# Tuning a nanobody against a bacteriocin immunity protein

Target, from the *Intestinibaculum porci* bacteriocin immunity protein: MNRKKSVFSFLNQVLDDQSLNPQEYTVIKKCADEIEQGTDINRALLTLKATLSALSVKQELSPSGLSCLSEISRREPSTSVSSMWNFMMKKKKD

Starting nanobody (VHH): QVQLQESGGGLVQAGGSLRLTCALSERTSSIKTLGWFRQPPGKEREFVASLKWDIGSTHYTDSVKGRFTISRDNAENTLYLQMNSLKTEDTAVYYCAASRYYASRRAERYDYWGQGTQVTVSS

A model of the two together, with the target as the first chain:
């Protein structure tokens, strides 16, 4: 299963959760739409992660929204700036 | 863009049957959920049934379970609602709906809507 199909399948399963609040549903659907339309997957997921993280800080995520945020964070690619920053921080301790 | 058109509505006596048909445009590969909703006279639109295209699972509102069957023909771009043992409270405008995502019972999660077909059940 290619990565686009895998990510889209995951987002679709999240969208099926009837307990998502309207705000969660809107931002997750927007991410899925962007990926379907050809937006870079890493960019779309990074945007979704940032939006859900902001809602989490405000305690406005449902349990389903928190699950989604956790899963997209676990799926974060190793090629991003955050991977480089983590490597650089570990190098500083050494 | 998906276009939906309902047909098969009409006047039927209580205890009777009707089969509603919803024709979808030929660009249906992006659709994940198909559903039927209804709006009784003077009431809010309510969920009737849904079908998840790729896995075939169905959901029904309690008042129609055992009497209504949602289905789709694989060879046609057509959604059906077989309505048996009709009651006067089934009188409503019936709407076909589709979503690019799994959507089940929540009308606001459906992306495309038909114009509706009237079903009237007389006593």

The site was mostly helical. On the target, Phe8, Asn12, Leu15 and Asp16 lay in one helical stretch, Asp17, Gln18 and Leu20 in a loop, and Tyr25, Lys29, Ala32 and Asp33 in the next helix. The nanobody met this surface mainly with CDR3. Numbering is sequential along each chain, with no antibody scheme applied.

All structures and outcomes here came from computation, not measurement. Each mutation was made in the incumbent, meaning the best binder up to that point.

## 1. Tyrosine in place of Lys32

In terms of predicted binding, tyrosine in place of Lys32 made the design superior to the starting nanobody. The CDR1 lysine had only grazed target Phe8 and Asn12, whereas the tyrosine settled against Phe8, plausibly a better match of ring with ring. Elsewhere, binder Ser104 gained a hydrogen bond to target Gln18, and binder Arg100 lost its salt bridge to target Glu36. This design became the incumbent.

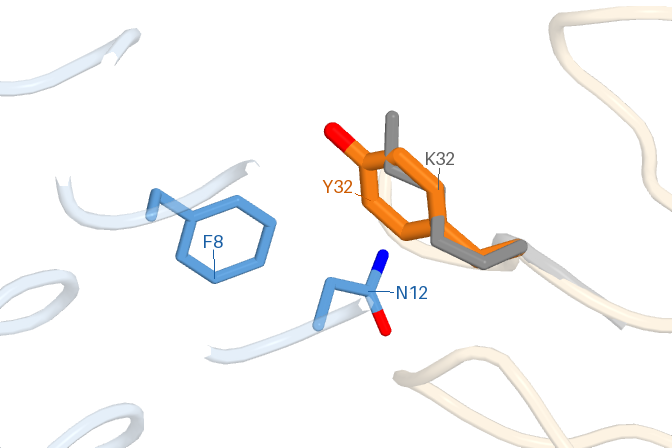
Tyrosine (orange) in place of binder Lys32 (gray), with target Phe8 and Asn12 in blue. Each close-up shows one of several predicted models, with close polar atoms joined by dashes; the discussion ignores those that don't recur across predictions.

## 2. Serine in place of Arg100

The computed effect of serine in place of Arg100 was sharply reduced target engagement. This CDR3 arginine had formed a salt bridge with target Asp33, despite sitting near the likewise positive target Lys29. The serine design could not be placed reliably on the target, so it is only an inference that the bridge was worth more than the repulsion cost. Arg100 stayed.

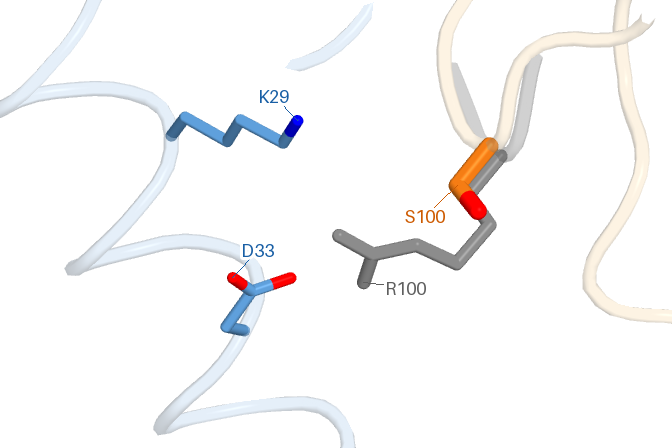
Serine in place of Arg100, overlaid on the earlier design's pose, with target Lys29 and Asp33.

## 3. Leucine in place of Tyr101

With leucine in place of Tyr101, the modelled complex showed severely impaired binding. The CDR3 tyrosine had nestled among target Phe8, Asn12, Leu15, Lys29, Ala32 and Asp33, hydrogen bonding to both the side chain and backbone of Asp33. Leucine yielded no dependable arrangement of the complex, probably because it has neither the broad ring nor the hydroxyl. The mutation was dropped.

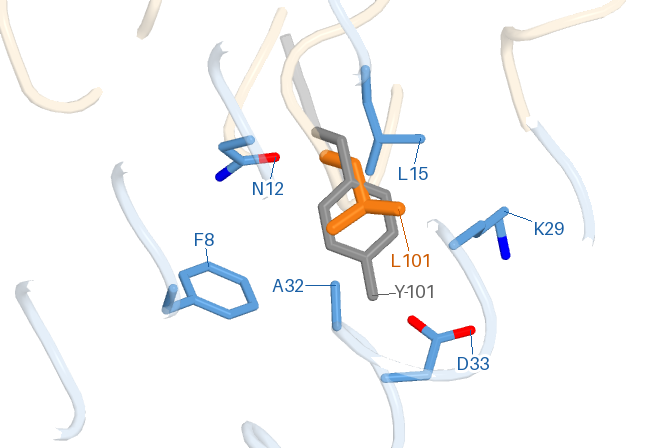
Leucine in place of Tyr101, with target Phe8, Asn12, Leu15, Lys29, Ala32 and Asp33.

## 4. Glycine in place of Ser99

What glycine in place of Ser99 did, basically, was leave predicted binding about where it had been. Neither residue made lasting contact with the target from this CDR3 position, so removing the small side chain apparently cost little. The incumbent kept its serine.

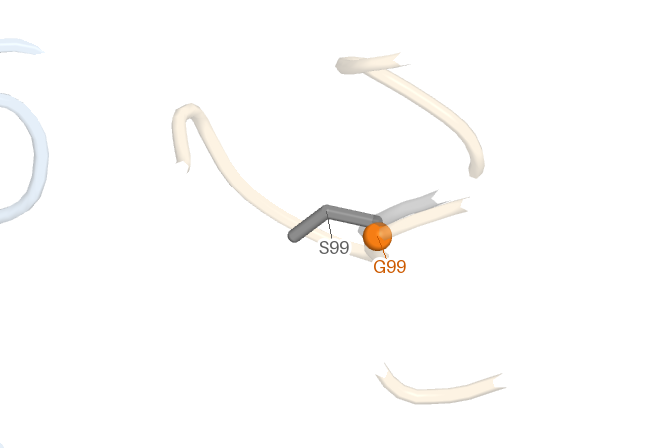
Glycine in place of Ser99, with no target residue near enough to be drawn.

## 5. Tyrosine in place of Arg105

Tyrosine in place of Arg105 in the binder strengthened predicted binding. Both CDR3 side chains rested against target Gln18, and binder Ser104 actually lost its hydrogen bond to that residue. A rigid ring may lie against a glutamine more favorably than a flexible arginine does, but the contacts alone did not explain the gain. Tyr105 was carried forward.

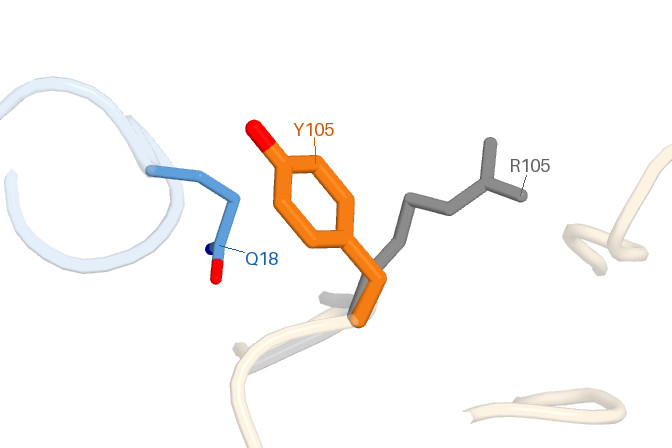
Tyrosine in place of Arg105, beside target Gln18.

## 6. Leucine in place of Tyr32

As far as computed binding went, leucine in place of Tyr32 made the design far inferior to the incumbent. Tyrosine had lain against target Phe8, while leucine merely brushed Phe8 and Asn12. Being hydrophobic was seemingly not enough without the ring's reach and flat face. Tyr32 remained.

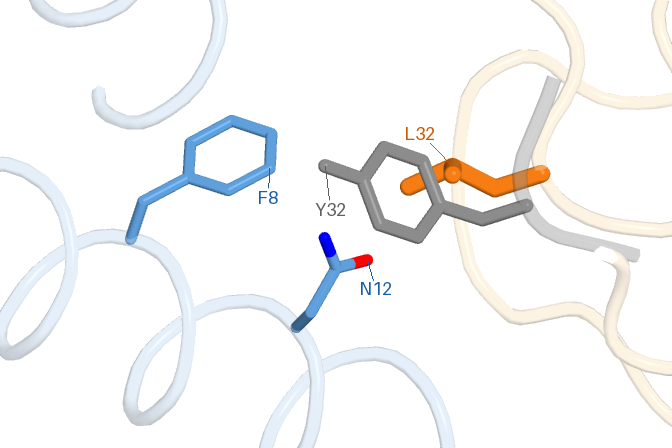
Leucine in place of Tyr32, near target Phe8 and Asn12.

## 7. Histidine in place of Lys52

The predicted effect of histidine in place of Lys52 was weaker engagement than the incumbent's. From CDR2, the lysine had formed a salt bridge with target Asp16, which histidine scarcely reached. Histidine is shorter and mostly uncharged at neutral pH, which likely accounted for the loss. The lysine was retained.

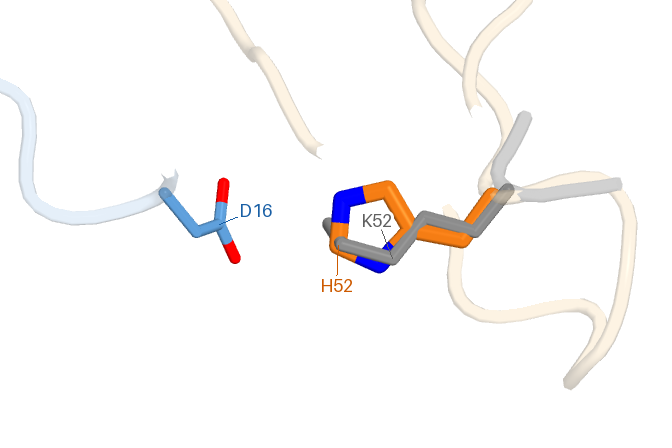
Histidine in place of Lys52, with target Asp16.

## 8. Tyrosine in place of Lys52

Once tyrosine stood in place of Lys52, the complex showed poorer modelled binding. Tyrosine did reach target Asp16, leaning on it and forming a hydrogen bond, but the salt bridge was gone. Together with the histidine result, this suggested that the positive charge mattered more than contact alone. The incumbent was unchanged.

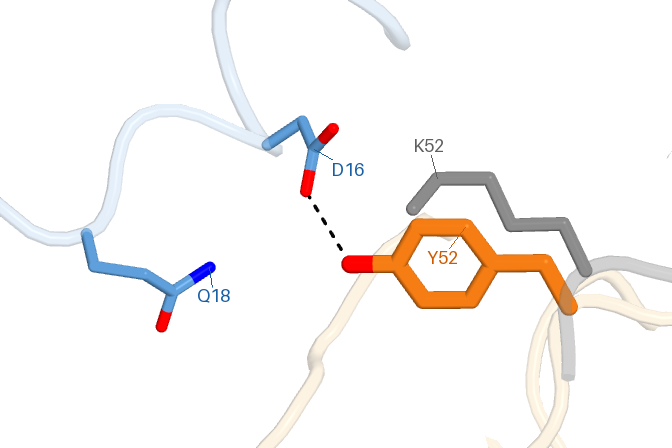
Tyrosine in place of Lys52, with target Asp16 and Gln18.

## 9. Isoleucine in place of Arg109

What isoleucine in place of Arg109 did was cut predicted binding drastically. The CDR3 arginine had hydrogen bonded to the backbone of target Leu15, Asp17 and Leu20 while lying against target Tyr25. Arginine can donate to several backbone carbonyls at once, and isoleucine's side chain to none, which may be why no trustworthy binding geometry emerged. Arg109 stayed.

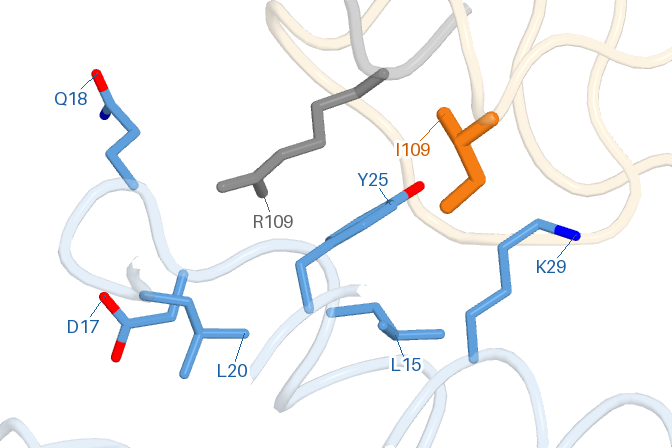
Isoleucine in place of Arg109, with target Leu15, Asp17, Gln18, Leu20, Tyr25 and Lys29.

## 10. Arginine in place of Ser104

Arginine in place of Ser104 in the binder's CDR3 strengthened computed binding. Serine had sat against target Gln18. Arginine kept that contact and extended to target Asp16, packing against it and forming a salt bridge. Giving this acidic residue another positive partner alongside binder Lys52 probably supplied the gain. The design took over as incumbent.

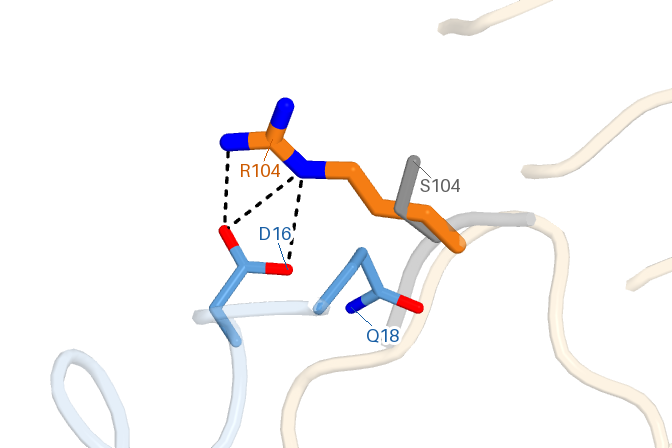
Arginine in place of Ser104, with target Asp16 and Gln18.

## 11. Valine in place of Tyr32

In terms of expected binding, valine in place of Tyr32 left the design inferior to the incumbent. The packing against target Phe8 disappeared, leaving only a glancing contact with target Asn12. Like leucine, this smaller aliphatic residue seemed unable to stand in for the ring, and Tyr32 was kept.

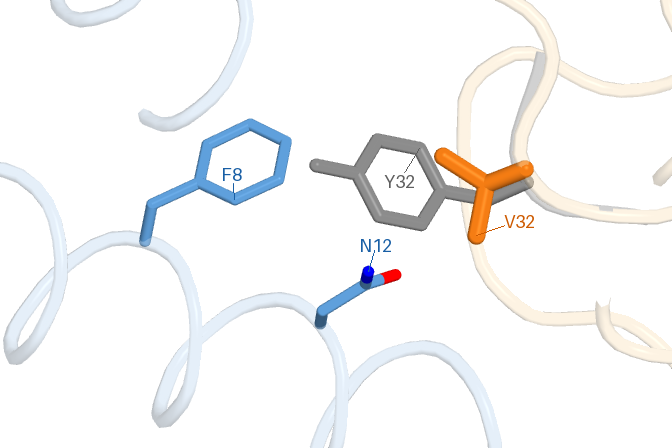
Valine in place of Tyr32, near target Phe8 and Asn12.

## 12. Asparagine in place of Arg106

With asparagine in place of Arg106, predicted target engagement was comparable to the incumbent's. The CDR3 arginine had pressed against target Gln18 and hydrogen bonded to its backbone, whereas asparagine hardly met it. Those arginine contacts apparently brought little net benefit. The mutation was not adopted.

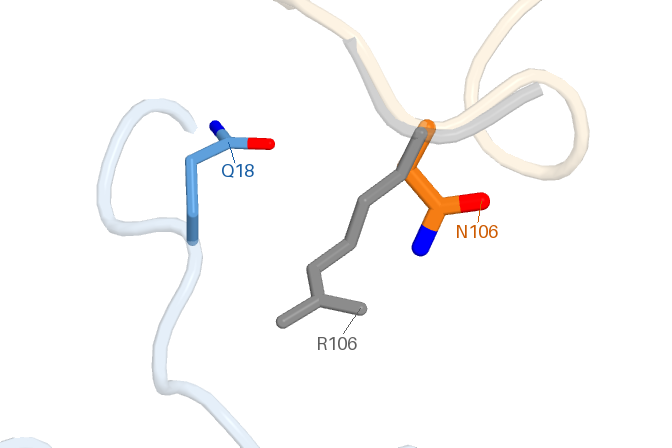
Asparagine in place of Arg106, beside target Gln18.

## 13. Leucine in place of Arg106

Following the introduction of leucine in place of Arg106, the modelled complex showed improved binding. Arginine's hydrogen bond to the backbone of target Gln18 gave way to one from the leucine's own backbone to Gln18, and the packing persisted. Since asparagine has the same backbone, leucine's nonpolar bulk may have been what seated the loop favorably. Leu106 joined the incumbent.

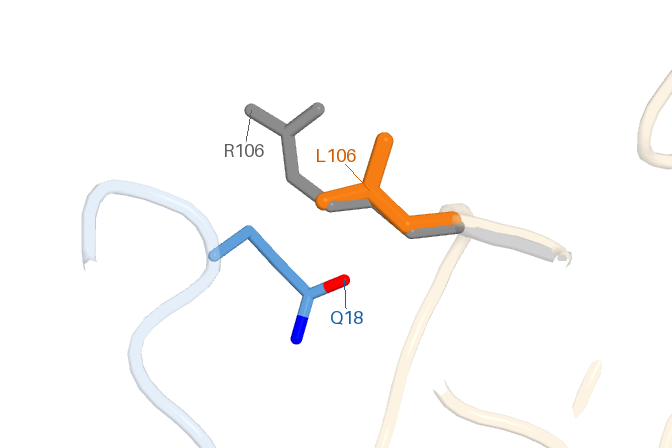
Leucine in place of Arg106, beside target Gln18.

## 14. Phenylalanine in place of Tyr105

Phenylalanine in place of Tyr105 basically left computed binding as it was. Either ring lay against target Gln18, suggesting that the hydroxyl contributed little and that the earlier gain here came from the aromatic ring or the removal of arginine. The incumbent kept Tyr105.

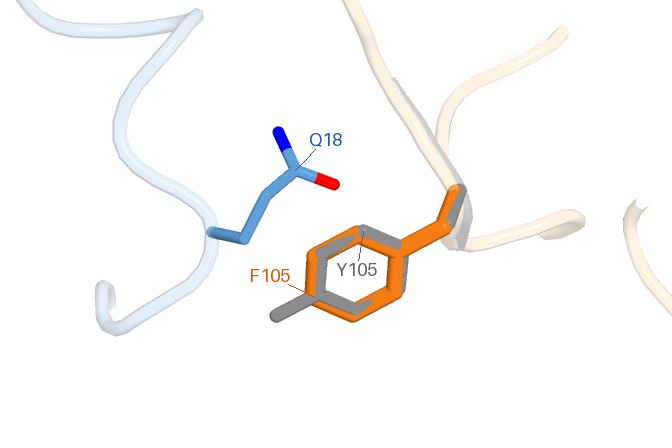
Phenylalanine in place of Tyr105, beside target Gln18.

## 15. Asparagine in place of Tyr102

Asparagine in place of Tyr102 in the binder greatly weakened predicted binding. The CDR3 tyrosine had covered target Asn12, Gln13 and Asp16, with its backbone hydrogen bonded to Asn12. Asparagine preserved most of this and even added a hydrogen bond to the Asn12 backbone, but lost Gln13. The extra bond presumably could not replace the ring's broad surface. Tyr102 stayed.

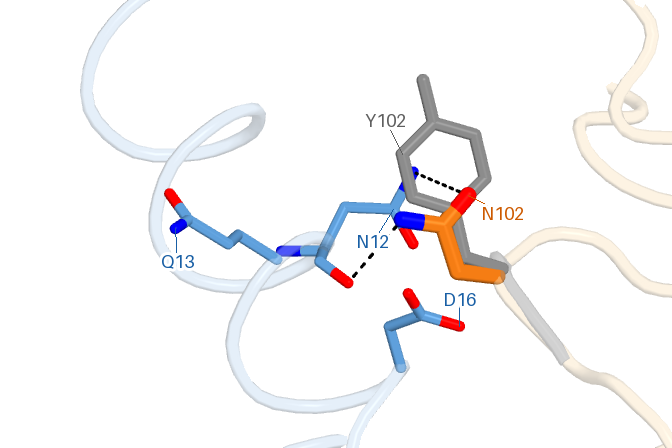
Asparagine in place of Tyr102, with target Asn12, Gln13 and Asp16.

## 16. Arginine in place of Asp111

For modelled binding, arginine in place of Asp111 put the design behind the incumbent. The CDR3 aspartate had formed a salt bridge with target Lys29, while arginine found no stable partner. Binder Arg100 also ceased to sit close to Lys29, but any relief from that repulsion seemingly fell short of offsetting the lost bridge. Asp111 was retained.

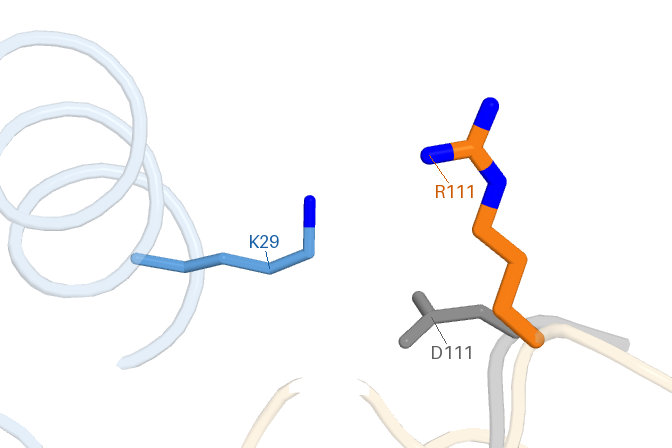
Arginine in place of Asp111, with target Lys29.

## 17. Tryptophan in place of Asp111

The computed effect of tryptophan in place of Asp111 was reduced target engagement. The indole leaned against target Lys29 but could not form aspartate's salt bridge. With both a positive and a bulky neutral residue falling short, the negative charge looked like the useful feature. The incumbent held.

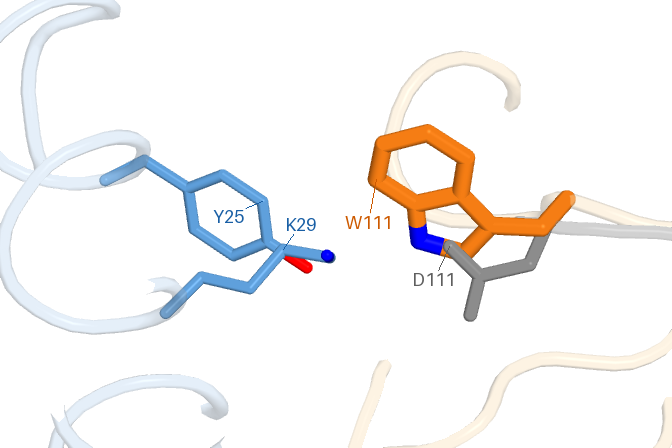
Tryptophan in place of Asp111, with target Tyr25 and Lys29.

## 18. Glutamine in place of Tyr102

With glutamine in place of Tyr102, the complex showed heavily impaired predicted binding. The backbone hydrogen bond to target Asn12 survived, as did packing against target Asn12 and Asp16. Contact with target Gln13 was lost, however, and binder Arg104 no longer packed against Asp16. The longer amide also failed to replace the ring, which may have helped to position its neighbor too. The mutation was discarded.

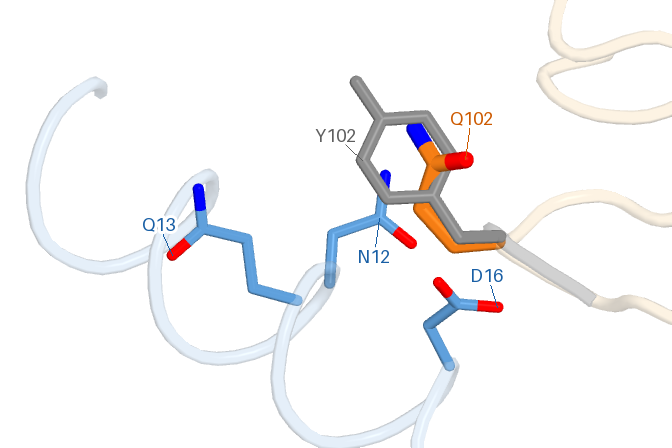
Glutamine in place of Tyr102, with target Asn12, Gln13 and Asp16.

## The best design and what the target wants

Design 13 finished as the best, with far better predicted binding than the starting nanobody. It carried tyrosine in place of Lys32, arginine in place of Ser104, tyrosine in place of Arg105 and leucine in place of Arg106.

Final sequence: QVQLQESGGGLVQAGGSLRLTCALSERTSSIYTLGWFRQPPGKEREFVASLKWDIGSTHYTDSVKGRFTISRDNAENTLYLQMNSLKTEDTAVYYCAASRYYARYLAERYDYWGQGTQVTVSS

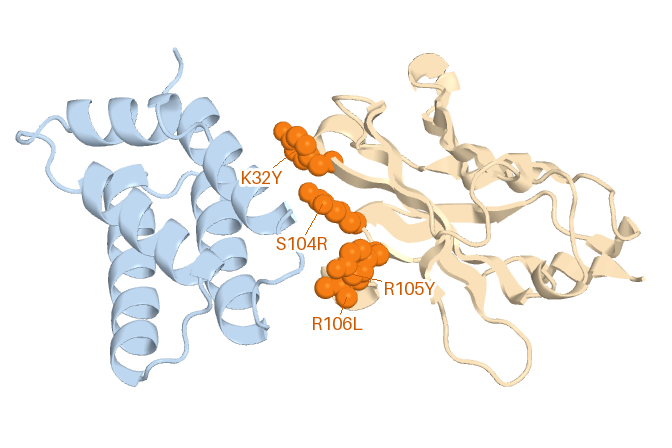
The final complex, with the target in pale blue, the binder in pale orange and the side chains that differ from the start as orange spheres.

The predictions favored aromatic rings against the target's helices: binder Tyr101 reaching from target Phe8 to Asp33, binder Tyr102 over target Asn12, Gln13 and Asp16, and binder Tyr32 against target Phe8. They also favored complementary charges, with binder Lys52 and Arg104 at target Asp16, binder Arg100 at target Asp33, and binder Asp111 at target Lys29. Along the target's loop, they preferred binder Arg109 for bonding to the backbone, and an aromatic residue at binder position 105 plus leucine at 106 for packing against target Gln18.

The changes they disfavored were trading the tyrosines at binder positions 32, 101 and 102 for smaller aliphatic or amide side chains, removing binder Arg100 or Arg109, and giving up a salt bridge for a neutral contact.